# Side-chain substitutions in a nanobody designed against a putative phosphoglycerate mutase

The target was a putative phosphoglycerate mutase from Micrococcales.

Target sequence: MSTGRRLVVLRHGETEFNAAGRWQGQFDAPLSERGHVQAAEAARMLASYSPKCVVASDLSRAADTGRAVAEAAGIPITYDARLREVNVGDWAGLTNAQIREQSGDLLERIDAGEDLRRGGTGETLDEVARRVHAAALEVAERMAPDTTTVIATHGVAGRALVAALTGIAQHTAWLGVGNLGNCHWAVVEDGSRGWRMTGWNLPV

Starting nanobody, numbered sequentially along its chain: QVQLQESGGGLVQAGGSLRLSCVASGRGYIINNAVWFRQAPGKERKFVAAIDDEGTIYAESVKGRFTISRDNAKNTVHLQMNSLKPEDTAVYYCHSHDRRVVRNYWGKGTQVTVSS

The predicted pose of the binder on its target:
């Protein structure tokens, strides 16, 4: 039962924290000047997908990126907090070196695929995956056949969303699927085999 | 309309201190997060310090010299700037993001000039 629905999963543009190698999580860092330029460029390219609407994380960096797309295409935007980045708790604002200094081998264990709670009080990847999957399914349920919706979200959240929607185990995606770049996107399409990733980490 | 207003800028000699304030007014908005940025003439705007309910973050260039804090009773965020250097000379901007309506608020900036 193919519907031809297409989701474009867009990672927000650059922030100063991205440029400095600092973890952001749900800390509300706005786009840098370069991030706004990236968002405008992505918005022009994504207009060619003829999207019907944008659904964005309510964190400033994703909301502004999604708004650039919505404005360029002349379409509505809505916001969903379930599309936020992984909550990294006490690691917000820290570099990898600072996390290692505080936390021993926790970062290495996470990198190796253990689904530990980030920053003590943050989220696990499984918790992120459940909430972004629920948000994506609600978006898909509302889509008319053969239409496109842009989801403006974050790096960890976007990969977890695509993995959940396509039936790829979160652990497998964490280890085997690379990061989205700032204002890069993925394409997932509902065809005869269900939702399939037909593009990953696509640049302007 | 929600407005952010910076104050406390001015001219100070190197090694001196200034305290910047950012007060929010309008529509009942209570600051729960804020970011200070600065922009020197002809340069890109740069992150300085940030605060939310979970903590504070500082740019490396100001760590140990600047302190960001909130005064919830006055709906104000402060940036205490100590041991000022000529390279701290810039217009300082306050930013806050209102997640309830998904809007960014920016102040108009306050000039800080540090003479040698």
């Amino acid at each position: 039962m193919s519907t031809g629905r297409r989701l474009v999963v867009l990672r927000h543009g650059e922030t100063e924290f991205n440029a400095a190698g600092r973890w952001q999580g749900q800390f509300d860092a706005p786009l840098s000047e370069r991030g706004h330029v990236q968002a405008a460029e992505a918005a022009r390219m994504l207009a060619s997908y003829s999207p019907k609407c944008v659904v964005a994380s309510d964190l400033s960096r994703a909301a502004d990126t999604g708004r650039a797309v919505a404005e360029a295409a002349g379409i509505p935007i809505t916001y969903d907090a379930r599309l936020r980045e992984v909550n990294v708790g006490d690691w917000a604002g820290l570099t990898n070196a600072q996390i290692r200094e505080q936390s021993g081998d926790l970062l290495e264990r996470i990198d190796a695929g253990e689904d530990l709670r980030r920053g003590g009080t943050g989220e696990t990847l499984d918790e992120v995956a459940r909430r972004v999957h629920a948000a994506a399914l609600e978006v898909a349920e509302r889509m008319a056949p053969d239409t496109t919706t842009v989801i403006a979200t974050h790096g960890v959240a976007g990969r977890a969303l695509v993995a959940a929607l396509t039936g790829i185990a979160q652990h497998t995606a964490w280890l085997g699927v690379g990061n989205l770049g700032n204002c890069h996107w993925a394409v997932v399409e509902d065809g005869s085999r269900g939702w399939r990733m037909t593009g990953w980490n696509l640049p302007v | 309309q929600v407005q952010l207003q910076e104050s406390g800028g001015g001219l100070v000699q190197a090694g001196g201190s200034l305290r910047l304030s950012c007060v929010a007014s309008g529509r009942g908005y209570i600051i729960n997060n804020a970011v200070w940025f600065r922009q020197a003439p002809g340069k890109e705007r740069k992150f300085v310090a940030a605060i939310d309910d979970e903590g504070t973050i500082y740019a490396e260039s100001v760590k140990g010299r600047f302190t960001i804090s909130r005064d919830n009773a006055k709906n104000t965020v402060h940036l205490q700037m100590n041991s000022l250097k000529p390279e701290d000379t810039a217009v300082y901007y306050c930013h806050s993001h209102d997640r309830r309506v998904v809007r960014n608020y920016w102040g108009k900036g306050t000039q800080v000039t540090v003479s040698s």

None of these binders was made or assayed; all structures and effects on binding are computed predictions.

## Trial 1: Position 99

Substituting R to I at position 99, in the binder's CDR3, was predicted to weaken binding. Arginine had formed a salt bridge with target D28 and a hydrogen bond to the backbone of Q26, although it lay near the like charge of R84. Isoleucine gave up these interactions and packed against target D58 and L59, apparently an insufficient return. Binder N104 also lost its hydrogen bond to target S60. The starting design remained the parent sequence.

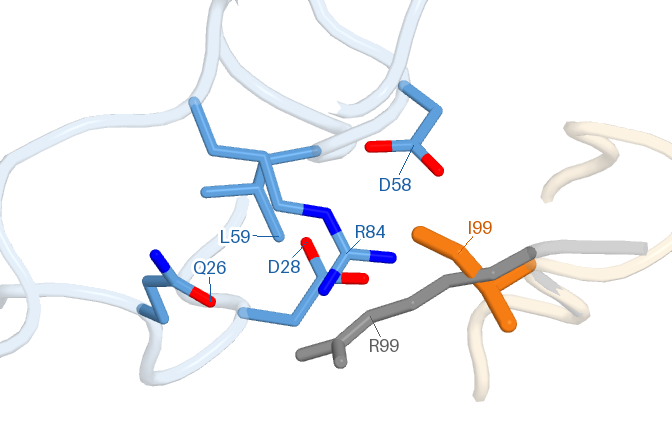
R to I at position 99 beside target Q26, D28, D58, L59 and R84, with the old side chain in gray, the new one in orange and target residues in blue. In every panel, a dashed line is a polar contact in that particular model; some don't hold up in repeat predictions, and the text doesn't count them.

## Trial 2: Position 50

Predicted affinity increased with A to G at position 50, in CDR2. Alanine had rested against target F27, which glycine scarcely reached. Binder V35 and F47 now packed against that ring while D52 lost its packing there, and the backbone of F47 gained a hydrogen bond to target E16. Removing the methyl group probably made room for the surfaces to fit more closely. This variant became the parent sequence.

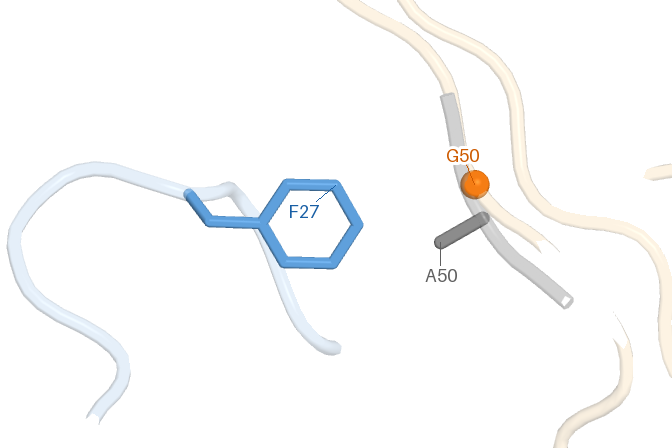
A to G at position 50, with target F27.

## Trial 3: Position 57

The substitution I to V at position 57, also in CDR2, was computed to be unfavorable. Isoleucine had lain against target F17, F27, A92 and G93. Valine, one carbon smaller, lost A92, suggesting that the extra reach was needed to cover this nonpolar patch. Isoleucine was retained.

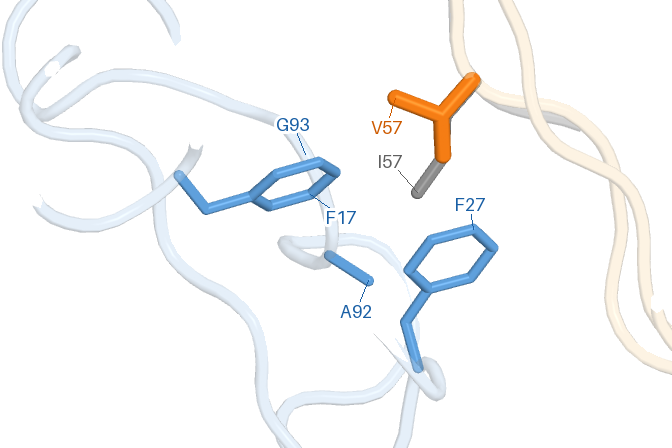
I to V at position 57, with target F17, F27, A92 and G93.

## Trial 4: Position 50

With G to P at position 50, the nanobody was predicted to bind much more weakly. Proline contacted target F17 and F27, but binder V35 and F47 lost their packing on F27 and D52 returned to it. The hydrogen bond from binder N104 to target S60 also disappeared. The rigid ring probably filled the space that glycine had opened, and glycine stayed.

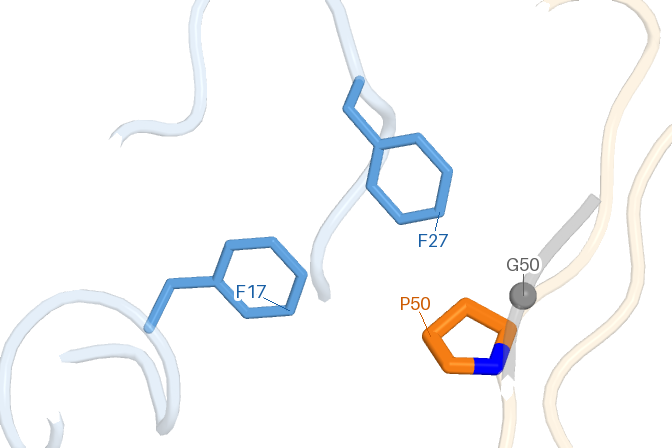
G to P at position 50, with target F17 and F27.

## Trial 5: Position 57

Changing I to T at position 57 was expected to hurt considerably. Threonine still met target F17 and F27 but lost A92 and G93. Binder F47 lost its packing on F27 and its backbone hydrogen bond to target E16. Since threonine is about the size of valine, the larger penalty may have reflected a hydroxyl group in nonpolar surroundings. The parent sequence was unchanged.

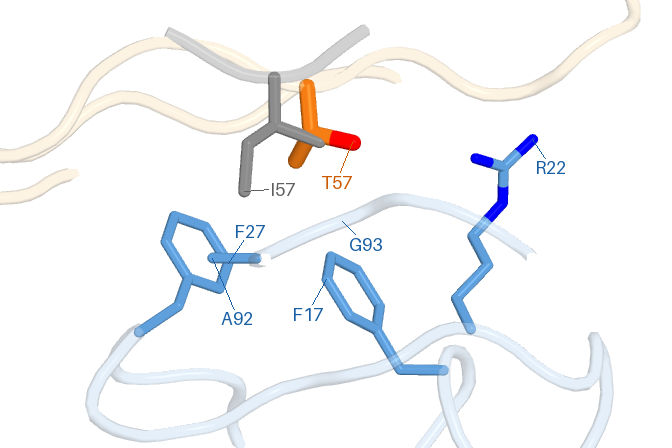
I to T at position 57, with target F17, R22, F27, A92 and G93.

## Trial 6: Position 104

Predicted affinity decreased sharply with N to E at position 104, in CDR3. Asparagine had hydrogen-bonded to target S60 and D64. The variant could not be placed on the target reliably, so its contacts were unknown. Repulsion from D64 was a plausible cause, since glutamate replaces a hydrogen-bond donor with a negative charge. Asparagine was kept.

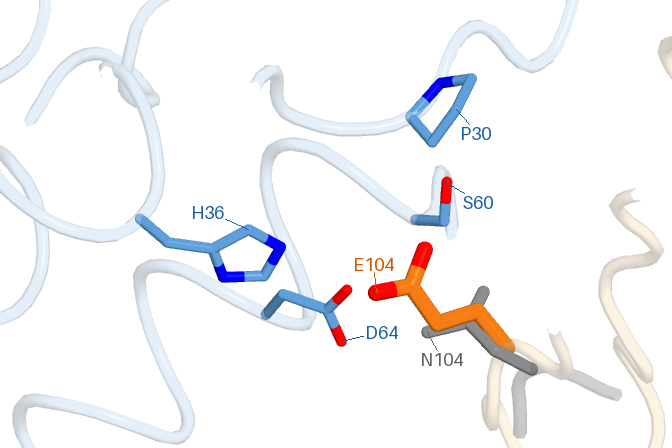
N to E at position 104, with target P30, H36, S60 and D64.

## Trial 7: Position 50

The substitution G to N at position 50 was predicted to weaken binding greatly. Asparagine packed against target F27, as did binder E54, but V35 and F47 lost contact with the ring, and the hydrogen bond between F47 and target E16 was gone. Like proline, asparagine seemed to obstruct a better arrangement of its neighbors, and it was discarded.

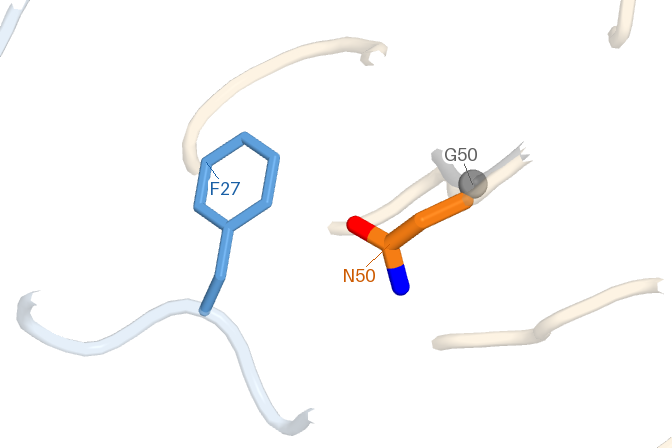
G to N at position 50, with target F27.

## Trial 8: Position 103

Reversing a CDR3 charge, R to E at position 103, was computed to be favorable. Neither side chain made a persistent contact with the target, so the contacts did not explain the gain. An effect on loop shape or longer-range electrostatics was possible. E103 joined G50 in the parent sequence.

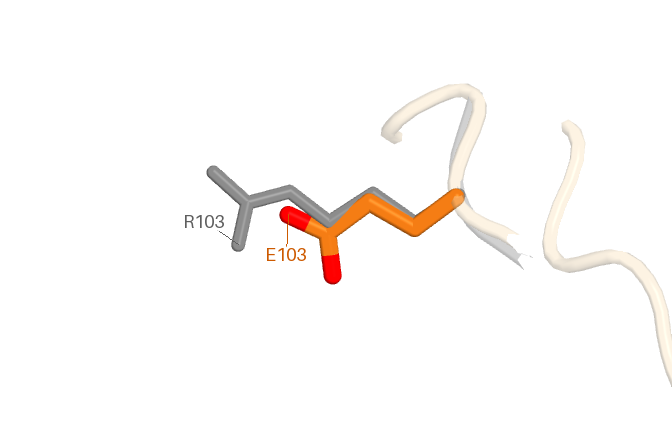
R to E at position 103, with no target residue near enough to be drawn.

## Trial 9: Position 99

The substitution R to F at position 99 was predicted to strengthen binding. Phenylalanine gave up the salt bridge to target D28 but packed across D28, D58, L59 and R84, and it removed the positive charge beside R84. Binder H97 exchanged its hydrogen bond to D28 for one to the backbone of D58 and left L59, while binder N104 lost its bond to target S60. The broad ring apparently covered enough surface to repay these losses, as isoleucine had not. F99 was carried forward.

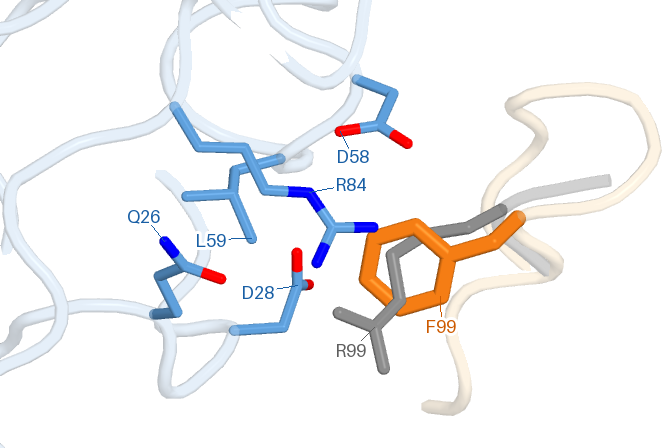
R to F at position 99, with target Q26, D28, D58, L59 and R84.

## Trial 10: Position 100

Predicted affinity was essentially unchanged by R to S at position 100, in CDR3. Neither residue engaged the target consistently. Removing a positive charge from this loop was therefore not sufficient in itself for a gain, and the parent sequence kept R100.

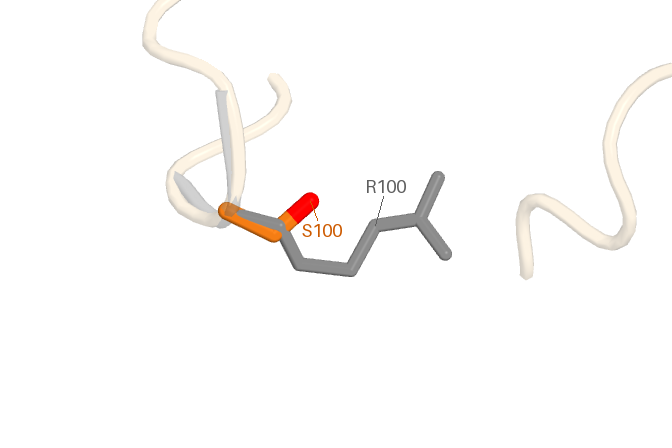
R to S at position 100, where no target residue lies close enough to be shown.

## Trial 11: Position 104

Exchanging N to Q at position 104 was computed to be about neutral. Glutamine preserved the hydrogen bond to target D64 and added packing against S60, while binder F47 lost its packing on target E16. Because glutamine closely matches glutamate in size, the result pointed to charge rather than length as the difficulty in trial 6. N104 remained.

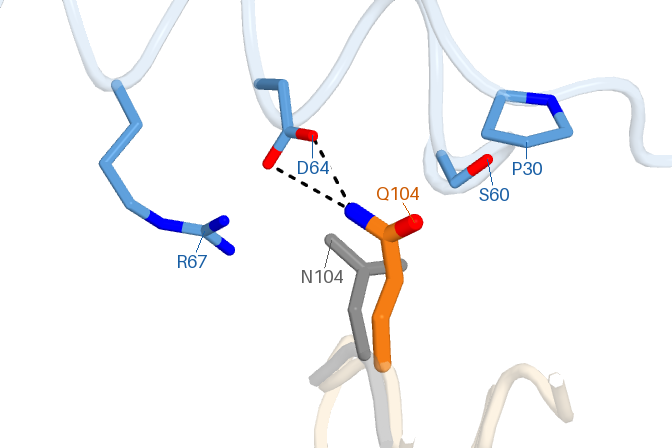
N to Q at position 104, with target P30, S60, D64 and R67.

## Trial 12: Position 99

The variant with F to L at position 99 was predicted to bind far more weakly. Leucine held on to target D58 but lost D28, L59 and R84. Binder H97 reverted to bonding with D28 and packing on L59, giving up its bond to the D58 backbone. Hydrophobicity alone seemed insufficient without the ring's broad, flat face. Phenylalanine was retained.

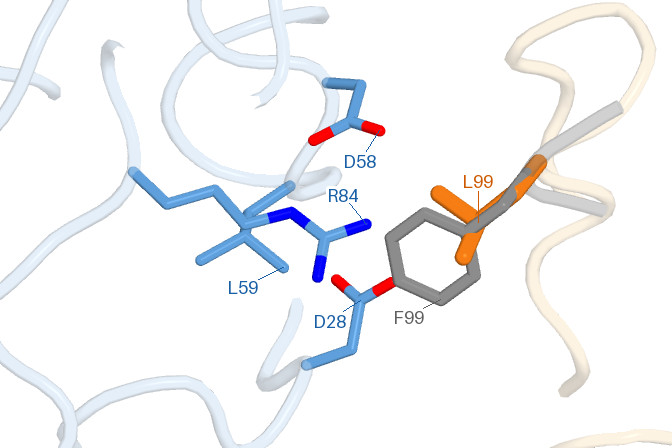
F to L at position 99, with target D28, D58, L59 and R84.

## Trial 13: Position 104

Substituting N to M at position 104 was expected to hurt binding. Methionine lay against target S60 and D64 but could not replace asparagine's hydrogen bond to the carboxylate. Elsewhere, binder H97 gained contacts with target D28 and L59, and binder F47 lost its packing on E16. The comparison with glutamine suggested that this site preferred a hydrogen-bond donor. The parent sequence stood.

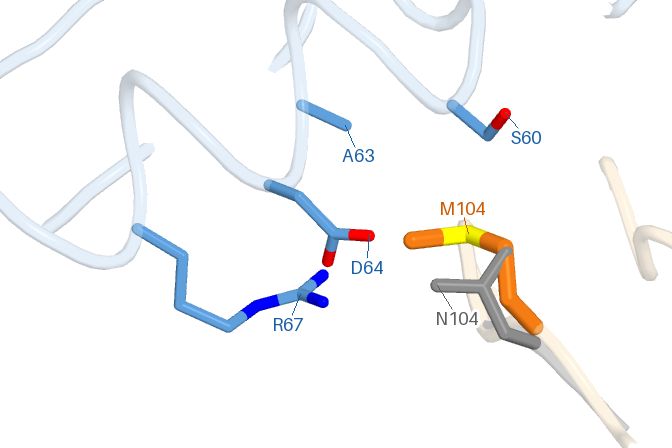
N to M at position 104, with target S60, A63, D64 and R67.

## Trial 14: Position 99

A large decrease in predicted affinity followed F to K at position 99. Lysine restored a salt bridge to target D28 and touched R84, but it lost D58 and L59, and binder H97 shifted as it had with leucine. As with arginine, an ion pair seemed to be worth less here than aromatic packing. Lysine was not adopted.

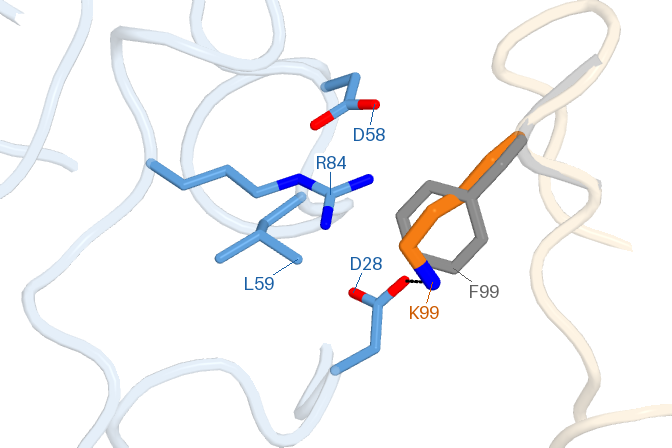
F to K at position 99, with target D28, D58, L59 and R84.

## Trial 15: Position 50

The substitution G to D at position 50 was computed to be strongly unfavorable. Aspartate and binder D52 both packed against target F27, and binder V35 lost its contact there. Crowding was again the likely cause, perhaps compounded by placing a carboxylate against a nonpolar ring. Glycine remained in place.

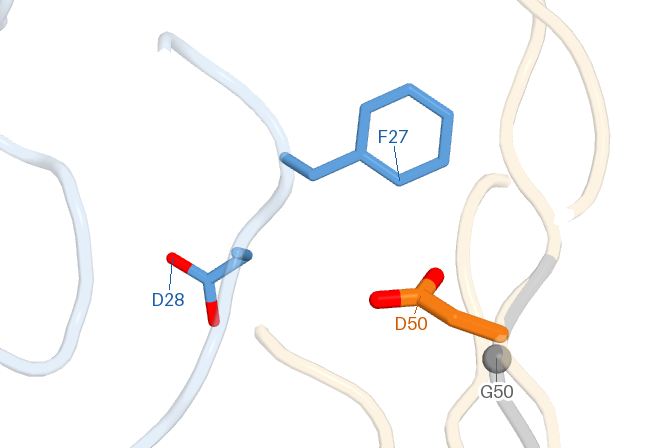
G to D at position 50, with target F27 and D28.

## Trial 16: Position 99

Changing F to D at position 99 was predicted to weaken binding severely. No dependable binding geometry emerged, so new contacts could not be assigned. Aspartate removed the ring and would have brought a negative charge close to target D28 and D58, either of which might account for the result. The parent sequence kept F99.

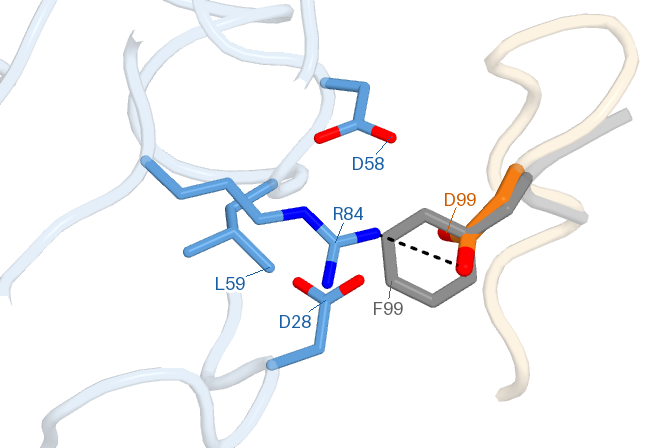
F to D at position 99, with target D28, D58, L59 and R84.

## Trial 17: Position 52

Predicted affinity decreased with D to L at position 52, in CDR2. Aspartate had only grazed target F27, whereas leucine packed against it. The contacts did not explain the loss, although packing between position 52 and F27 had accompanied several other poorer variants. D52 was retained.

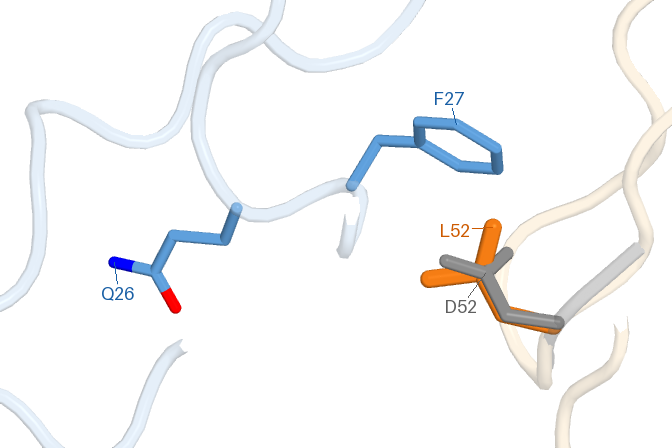
D to L at position 52, with target Q26 and F27.

## Trial 18: Position 99

The substitution F to S at position 99 was expected to hurt substantially. Serine lost target D28 and L59 and made only marginal contact with D58 and R84. Binder H97 again traded its bond to the D58 backbone for contacts with D28 and L59. Serine was probably too small to cover the patch, and the parent sequence was left as it was.

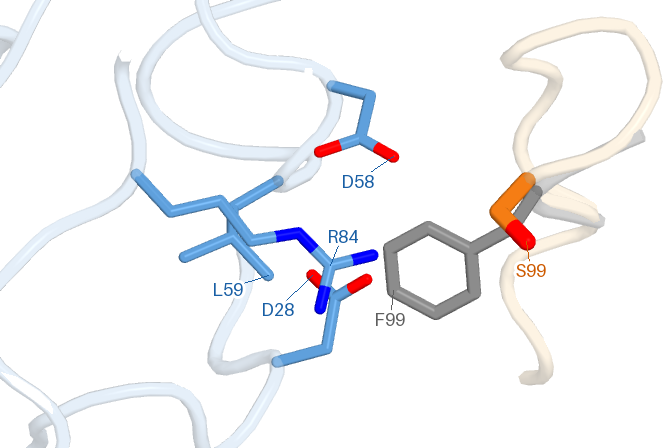
F to S at position 99, with target D28, D58, L59 and R84.

## The resulting design and the target's preferences

The best design combined A to G at position 50, R to F at position 99 and R to E at position 103. It was predicted to bind much more tightly than the starting nanobody, with a confidently modelled interface.

Final sequence: QVQLQESGGGLVQAGGSLRLSCVASGRGYIINNAVWFRQAPGKERKFVAGIDDEGTIYAESVKGRFTISRDNAKNTVHLQMNSLKPEDTAVYYCHSHDFRVVENYWGKGTQVTVSS

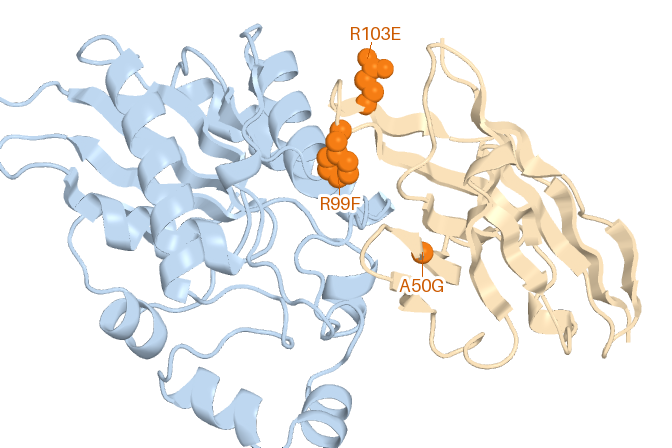
The whole final complex, with the target in pale blue, the binder in pale orange and the side chains that differ from the start as orange spheres.

Around target F17 and F27, the predictions favored close nonpolar packing from binder V35, F47 and I57. Position 57 was best served by isoleucine, which also reached target A92 and G93. Position 50 was best left as glycine, since every side chain tried there appeared to crowd F27.

In CDR3, they favored an aromatic ring at position 99, spanning target D28, D58, L59 and R84, and a neutral amide at position 104, bonded to target D64. Glutamate was preferred to arginine at position 103 for reasons that remained unclear, while position 100 tolerated serine.

Other modelled contacts were never probed by substitution: binder F37 and H95 on target P30, H97 and V102 around target D58, the backbone of V102 bonded to target R67, and the salt bridge from binder E60 to target R22.

The predictions argued against smaller or polar residues at position 57, leucine at 52, aliphatic, small or charged residues at 99, and acidic or nonpolar residues at 104.